# Changing a minibinder against UvrY, mutant by mutant

The starting design is a 72-residue helical minibinder that rests two helices against the response regulator UvrY from an unclassified Variovorax. All structures and binding effects described here are computed, and none has been measured.

The target sequence, possibly one domain of the protein: MTTPDLRPGPRLRVVLVEDDPALSARFAQLLRALDGAELAFTASTDADASAWLDAHPHGWDLALIDVFLASGHGFRVLRHCQHRAPGQKVVMMSNYDRDPMRQRALDAGADAFFEKATQLEELIAFCVAHRR

The starting binder: MSEKEKLQKLIEELKKELKEAVKEARKMKDKEKVKEAVSYMNMLLDALEEAGDKEGYEYYKKYRAKIKKELQ

This is the structural model for those sequences.
Amino acid sequence: MTTPDLRPGPRLRVVLVEDDPALSARFAQLLRALDGAELAFTASTDADASAWLDAHPHGWDLALIDVFLASGHGFRVLRHCQHRAPGQKVVMMSNYDRDPMRQRALDAGADAFFEKATQLEELIAFCVAHRR
Amino acid sequence: MSEKEKLQKLIEELKKELKEAVKEARKMKDKEKVKEAVSYMNMLLDALEEAGDKEGYEYYKKYRAKIKKELQ
């Protein structure tokens, strides 16, 4: 016996914190091409990201945060995510696979760390697979 | 390790990373390396403020201004 479930599957709501507009645009295109995900917000500074996250504590499922920002840094944004719900994931990213930043991000409470140039599709697929 | 000791360890690690990031930014004259160095400075300033290290904070605030003028 099956229980009818008429609800469409929820889309993964992604917050992107990235100050390179070309990369932000490319990521937005990637998300539109992936079924089951959407971009809820994009910020280019830690202040804008933090303000949005504070105002929308349940409006997102995945935050993708660049460690290095021209105005600010990604660890300040991560701090604003410390009391997130269990289903909300935070991934830190950088242009480099720098060992001290990877371990620091994980120690500070990030769920994962990825090199943003080569792993974005893998990351999104992973997070879509782990929605709930 | 106490929260105060963890914070002091973080400050020392950030000083090391900043020193290396500035060295690389000067060597390569690469905008991404400058961005990394500035981000490390911002991280360090946050940690110094949390630790109540007023003298360190003022020193690195001036250092940030100097490096940004030099490299940007």
């Amino acid at each position: 016996m099956t229980t009818p479930d008429l609800r469409p599957g929820p889309r993964l709501r992604v917050v992107l914190v990235e100050d390179d507009p070309a990369l932000s645009a490319r990521f937005a295109q990637l998300l539109r091409a992936l079924d089951g995900a959407e971009l809820a917000f994009t910020a280019s500074t830690d202040a804008d990201a933090s303000a949005w996250l504070d105002a929308h504590p349940h409006g997102w499922d995945l935050a993708l945060i660049d460690v290095f920002l021209a105005s600010g840094h990604g660890f300040r944004v991560l701090r604003h995510c410390q009391h997130r719900a269990p289903g909300q994931k935070v991934v830190m990213m950088s242009n480099y696979d720098r060992d001290p930043m990877r371990q620091r991000a994980l120690d500070a409470g990030a769920d994962a760390f990825f090199e943003k140039a080569t792993q974005l599709e893998e990351l999104i697929a992973f997070c879509v697979a782990h929605r709930r | 390790m106490s929260e105060k000791e963890k914070l002091q360890k973080l400050i020392e690690e950030l000083k090391k990373e900043l020193k290396e990031a500035v060295k690389e930014a000067r060597k390569m004259k690469d905008k991404e390396k400058v961005k990394e160095a500035v981000s490390y400075m911002n991280m360090l300033l946050d940690a110094l403020e949390e630790a109540g290290d007023k003298e360190g904070y003022e020193y690195y605030k001036k250092y940030r201004a100097k490096i940004k003028k030099e490299l940007q």

The binder's second helix makes most of the contacts. Its Lys35, Glu36, Ser39, Tyr40 and Met43 surround target Phe68, and its Asp46 reaches target His73 and Arg76. From the first helix, Leu10 and Glu13 meet target Arg104, while Glu17 touches target Pro100.

Each mutant is made from, and compared with, the best design so far, called the parent sequence. Changes always refer to the binder.

## L10F and E32D

Leu10 lies against target Arg104, and Glu32, on the second helix, grazes target Asn95. With both changed, predicted binding is much weaker. The mutant cannot be placed reliably on the target, so its contacts offer no explanation.

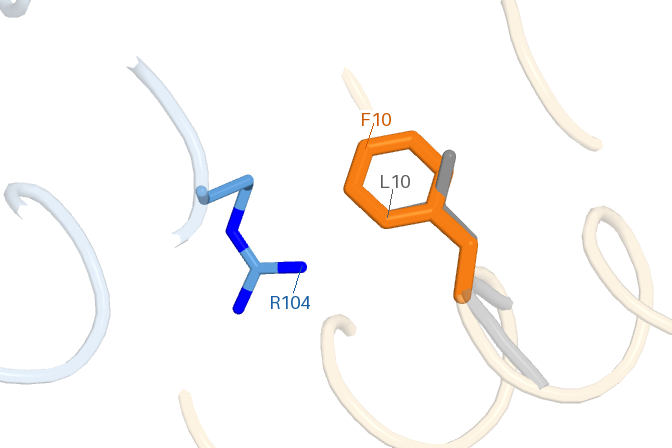
L10F laid onto the parent's pose near Arg104, with the old side chain gray, the new one orange and target residues blue. In every panel, a dashed line is a polar contact in that particular model; some don't hold up in repeat predictions, and the text doesn't count them.

## L10E

The leucine beside target Arg104 now becomes an acid. This is predicted to be strongly beneficial, and L10E enters the parent sequence. Glu10 only brushes the arginine, but binder Glu17 gains a salt bridge to it, and binder Asn42 meets target Gly72. Extra negative charge near Arg104 probably helps even without a close contact.

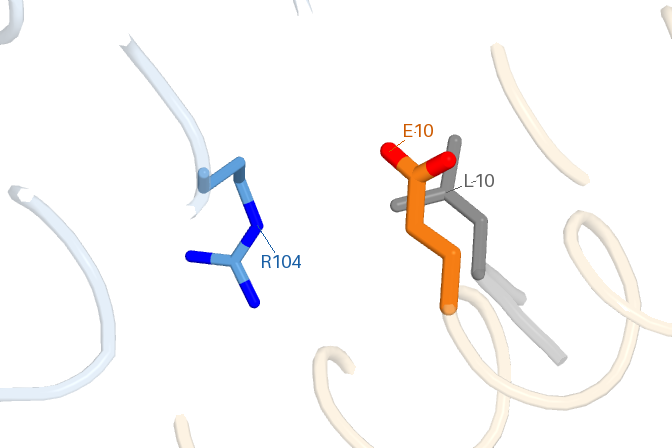
L10E beside target Arg104.

## S39A and N42F

Ser39 touches target Phe68 and hydrogen-bonds to the backbone of target Leu69 and Gly72, while Asn42 rests against that glycine. The double mutant is inferior by the score. Phe42 spreads over target Ser71, Gly72 and Arg76, but Ala39 keeps only the Phe68 contact. Losing the serine's hydrogen bonds is a plausible cost, though neither change is tested alone.

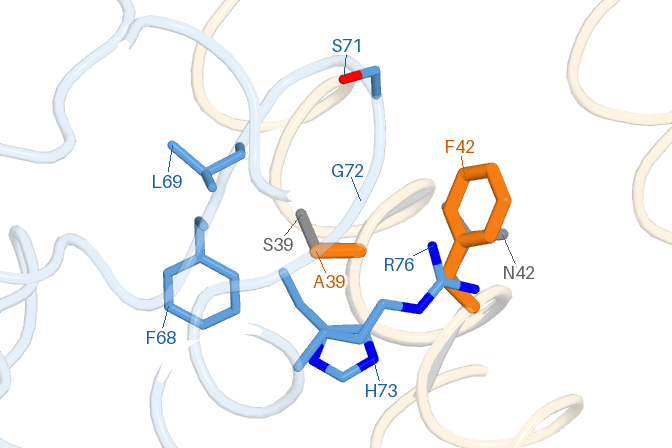
S39A and N42F with target Phe68, Leu69, Ser71, Gly72, His73 and Arg76.

## E17D and M43L

Glu17 touches target Pro100 and pairs with Arg104, and Met43 contacts target Phe68, His73 and Phe75. Predicted binding is sharply reduced. Asp17 merely skims the target, Leu43 misses Phe68, and binder Glu13 loses its salt bridge to Arg104. Both replacements may lack the necessary reach.

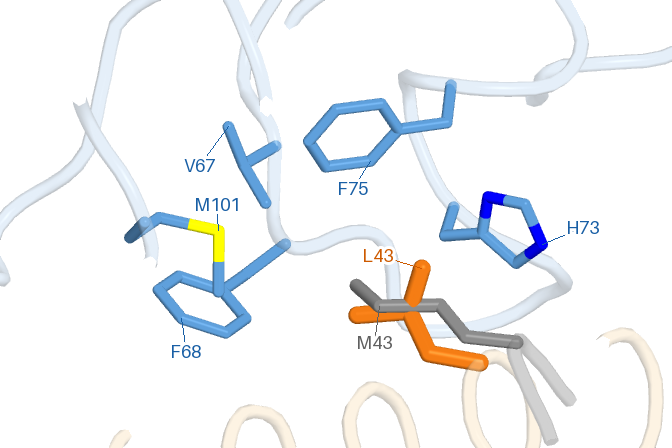
M43L among target Val67, Phe68, His73, Phe75 and Met101.

## Y40F

Tyr40 sits against target Phe68 and Met101, and this change removes its hydroxyl. The effect is predicted to be about neutral, so the parent keeps tyrosine. Phe40 holds both contacts and adds target Tyr96, suggesting that the ring matters more than the hydroxyl.

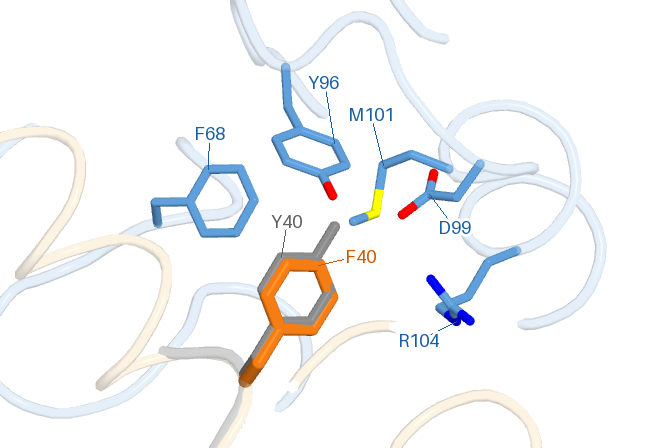
Y40F with target Phe68, Tyr96, Asp99, Met101 and Arg104.

## Y40W

A larger ring replaces the same tyrosine next to target Phe68 and Met101. Predicted binding is weaker. Trp40 keeps those neighbors and adds target Tyr96 and Arg104, but binder Glu17 loses its salt bridge and binder Asn42 leaves target Gly72. The extra bulk may disturb the surrounding fit.

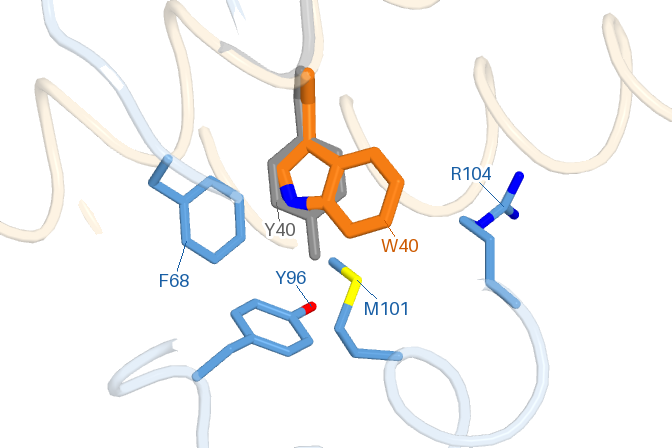
Y40W with target Phe68, Tyr96, Met101 and Arg104.

## E10K

Here the charge is reversed on Glu10, which lightly touches target Arg104. The change is predicted to be deleterious. Lys10 makes no lasting contact with the target, consistent with an arginine that favors an acidic neighbor over another positive charge.

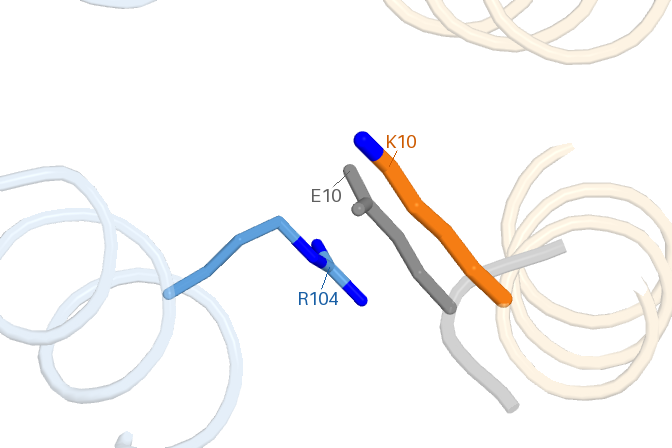
E10K near target Arg104.

## E17D

This time Glu17, the partner of target Pro100 and Arg104, is shortened on its own. Predicted binding is reduced. Asp17 still pairs with the arginine, but the proline contact goes, as does binder Glu13's salt bridge. Glutamate's length seems useful here. The larger drop when M43L was included suggests that leucine carried a cost of its own.

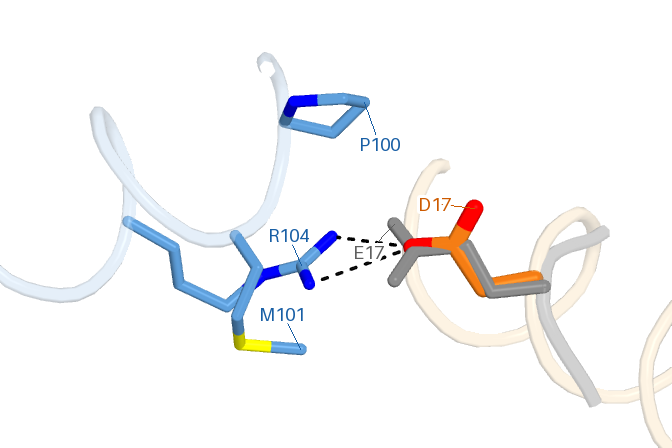
E17D with target Pro100, Met101 and Arg104.

## E13Q and N42E

Glu13 forms a salt bridge with target Arg104, and Asn42 contacts target Gly72. These changes remove an acid from the first helix and add one to the second. The mutant is superior by the score and becomes the parent sequence.

Gln13 lies against target Pro100, while Glu42 keeps Gly72 and gains a salt bridge to target Arg76. Binder Glu24 also pairs with target Arg98. Spreading acids across several arginines may be the advantage, but the credit cannot be divided between the two changes.

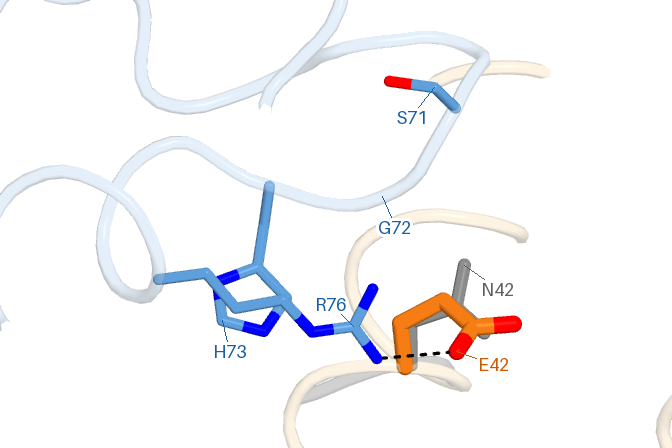
N42E with target Ser71, Gly72, His73 and Arg76.

## K35W

Lys35 pairs with target Asp19 and runs along target Phe68, Leu69 and Ala70. With tryptophan there, predicted binding is far weaker. Only the Ala70 contact survives, and binder Glu24 loses its bridge to target Arg98. Lysine probably suits this spot because its slender chain follows the loop and delivers a positive charge to the aspartate.

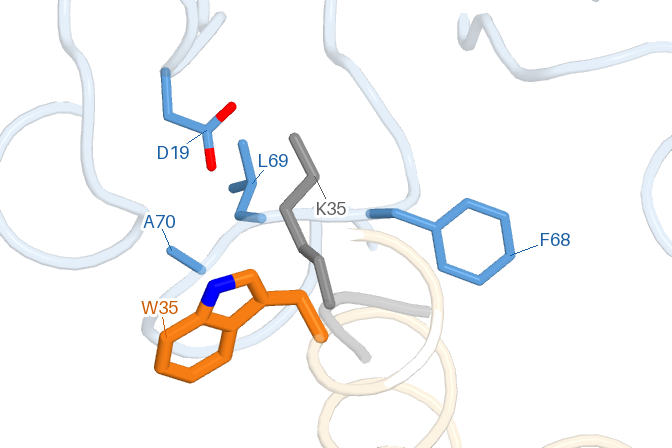
K35W with target Asp19, Phe68, Leu69 and Ala70.

## K33D and S39H

Lys33 sits near the like charge of target Arg98, while Ser39 touches target Phe68 and bonds to the neighboring backbone. The pair of changes is predicted to be highly deleterious. No dependable binding arrangement emerges. Histidine may be too large for the serine's place, and any benefit from relieving the charge repulsion stays hidden.

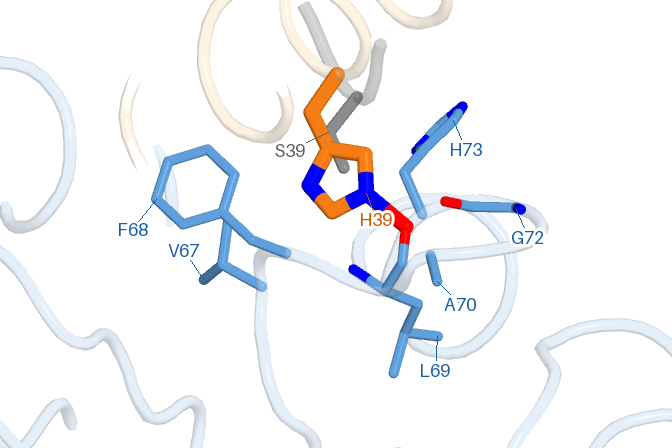
S39H beside target Val67, Phe68, Leu69, Ala70, Gly72 and His73.

## E10D and S39A

In the current parent, Glu10 forms a salt bridge with target Arg104, and Ser39 still bonds to the backbone of target Leu69 and Gly72. Trimming both side chains reduces predicted binding. Asp10 keeps its bridge, but Ala39 cannot make the hydrogen bonds. Binder Glu24 and Glu32 also lose their links to target Arg98 and Asn95. The missing hydroxyl is again a suspect, though not an isolated one.

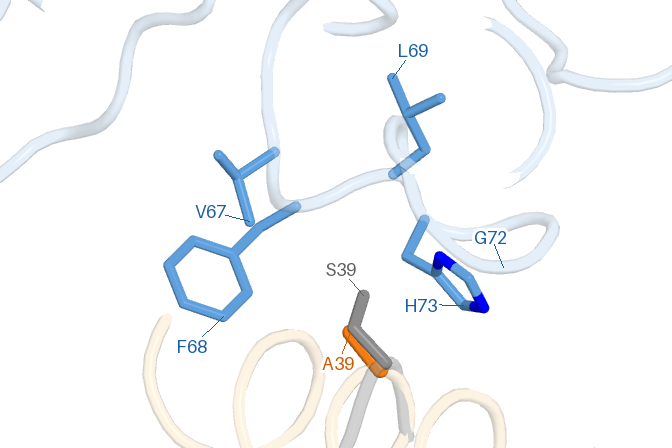
S39A beside target Val67, Phe68, Leu69, Gly72 and His73.

## E17Y and D46W

Glu17 pairs with target Arg104, while Asp46 hydrogen-bonds to target His73 and pairs with Arg76. Swapping both for aromatics gives a mutant that is far inferior by the score. Its position on the target is uncertain, so one can only infer that giving up two acids facing arginines is costly.

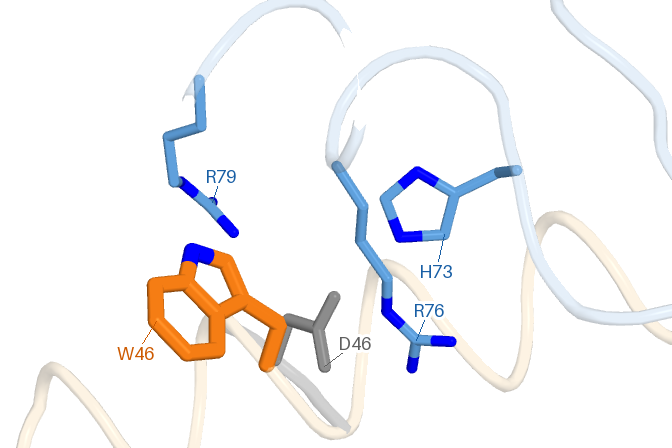
D46W laid onto the parent's pose near target His73, Arg76 and Arg79.

## Q13M and S39Q

Gln13 rests on target Pro100, and Ser39 nestles against the target's Phe68 loop. Predicted binding is greatly reduced, and the complex has no trustworthy geometry. As with histidine, a larger residue at position 39 may crowd the loop, although Q13M could also contribute.

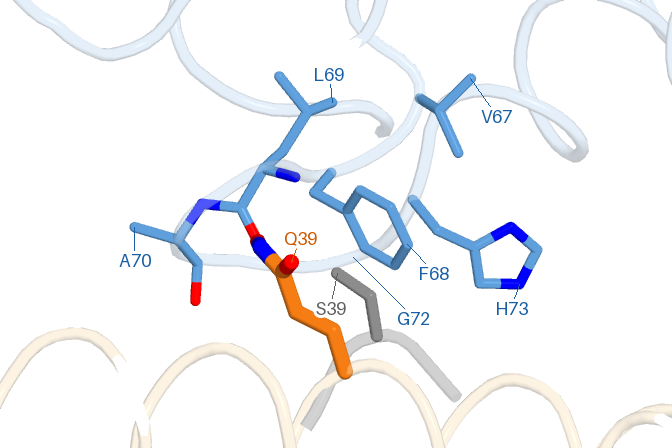
S39Q beside target Val67, Phe68, Leu69, Ala70, Gly72 and His73.

## E24D

This change shortens Glu24, the first-helix acid paired with target Arg98. It is predicted to be deleterious. Asp24 keeps the salt bridge, while binder Glu32 loses its hydrogen bond to target Asn95. The contacts do not clearly explain the drop.

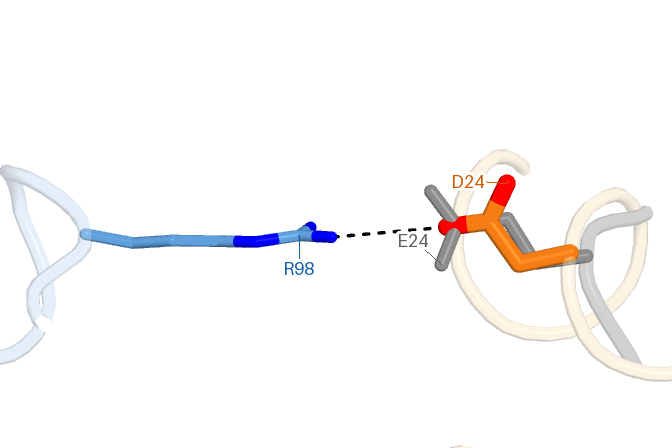
E24D facing target Arg98.

## Y40K

Tyr40, between target Phe68 and Met101, is exchanged for a flexible, positive side chain. Predicted binding is much weaker. Lys40 retains Phe68 and finds a salt bridge to target Asp99, but loses Met101, and binder Glu42 slips off target Gly72. The new charge pair apparently cannot replace a ring against this nonpolar patch.

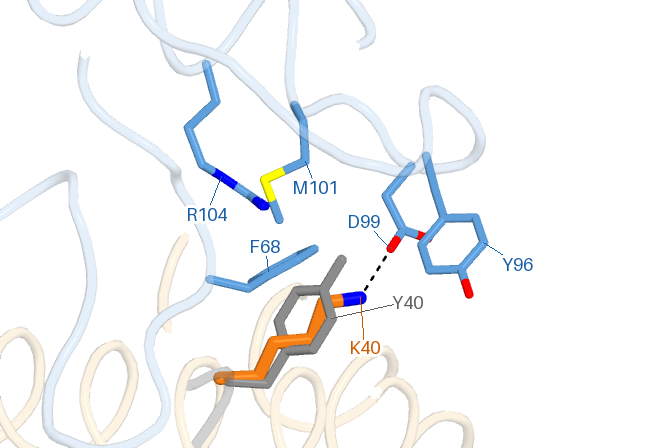
Y40K with target Phe68, Tyr96, Asp99, Met101 and Arg104.

## Y40W with Gln13 and Glu42 in place

Tryptophan again replaces the tyrosine touching target Phe68 and Met101, now in the newer parent. The change is predicted to be strongly deleterious. Trp40 adds target Tyr96 and Arg104 as before, and binder Glu17 gains a hydrogen bond to Tyr96. However, binder Gln13, Glu17 and Glu24 lose target Pro100, Arg104 and Arg98, respectively. The bulky ring may be displacing the first helix.

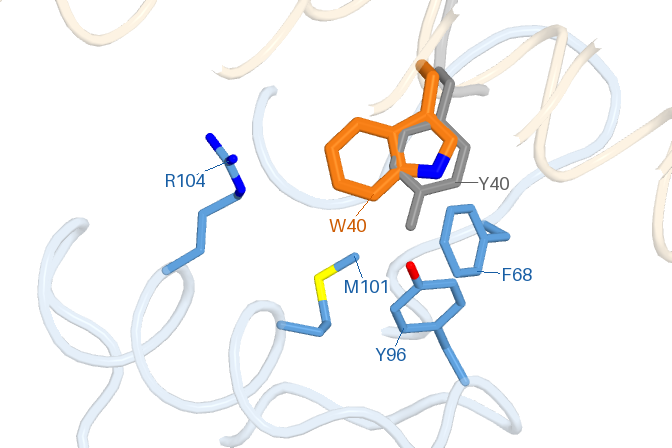
Y40W in the newer parent, with target Phe68, Tyr96, Met101 and Arg104.

## K35L and E42K

Lys35 forms a salt bridge with target Asp19, and Glu42 forms one with target Arg76. With leucine and lysine in their places, the mutant is far inferior by the score. Leu35 preserves the contacts along the target's Phe68 loop, and Lys42 touches target Gly72 and bonds to the Ser71 backbone. Both salt bridges are gone, however, which likely explains the loss without showing which matters more.

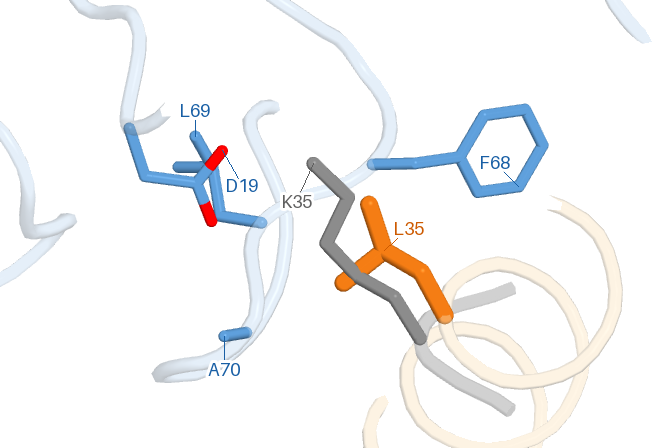
K35L with target Asp19, Phe68, Leu69 and Ala70.

## E36Y

Glu36 lies against target Phe68 and Tyr96 and hydrogen-bonds to the latter. Substituting tyrosine weakens predicted binding. Tyr36 touches both rings but lacks the hydrogen bond, and binder Gln13 and Glu32 lose target Pro100 and Asn95. Despite its aromatic neighbors, this position seems better served by an acid.

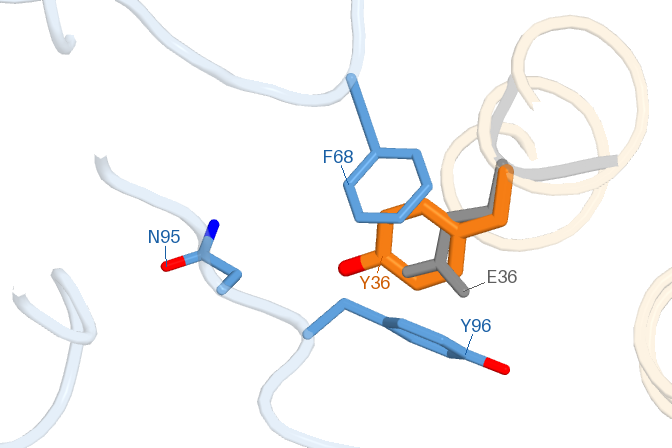
E36Y with target Phe68, Asn95 and Tyr96.

## What the predictions favor against UvrY

The best design overall carries L10E, E13Q and N42E. Its predicted binding is much stronger than the starting design's, and its interface is modelled with confidence.

The final sequence: MSEKEKLQKEIEQLKKELKEAVKEARKMKDKEKVKEAVSYMEMLLDALEEAGDKEGYEYYKKYRAKIKKELQ

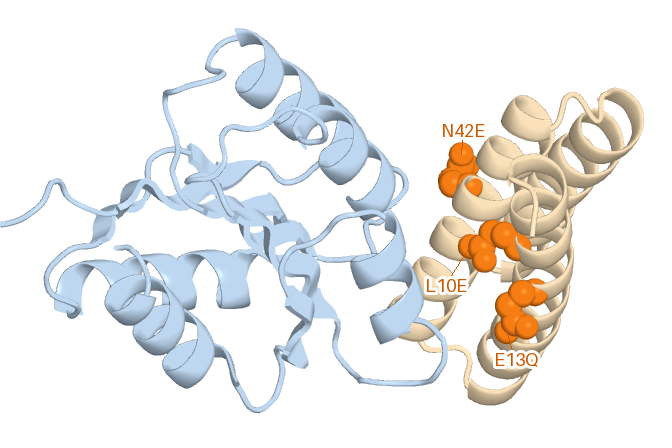
The final complex, with the target pale blue, the binder pale orange and the side chains that differ from the start as orange spheres.

At the center, the predictions favor a close fit around target Phe68. That means lysine at binder position 35 to reach target Asp19, glutamate at 36 to bond with target Tyr96, and tyrosine or phenylalanine at 40 against target Met101. A small serine at 39, bonding to the loop backbone, and methionine at 43, against target His73 and Phe75, also look worth keeping, although both were changed only alongside other residues.

Around that center, the predictions favor acids facing the target's arginines: binder Glu10 and Glu17 for Arg104, Glu24 for Arg98, and Glu42 and Asp46 for Arg76. Neutral Gln13 can sit against target Pro100. The predictions argue against a positive charge at 10, shorter acids at 17 and 24, tryptophan at 35 or 40, lysine at 40, tyrosine at 36, and probably anything bulky at 39.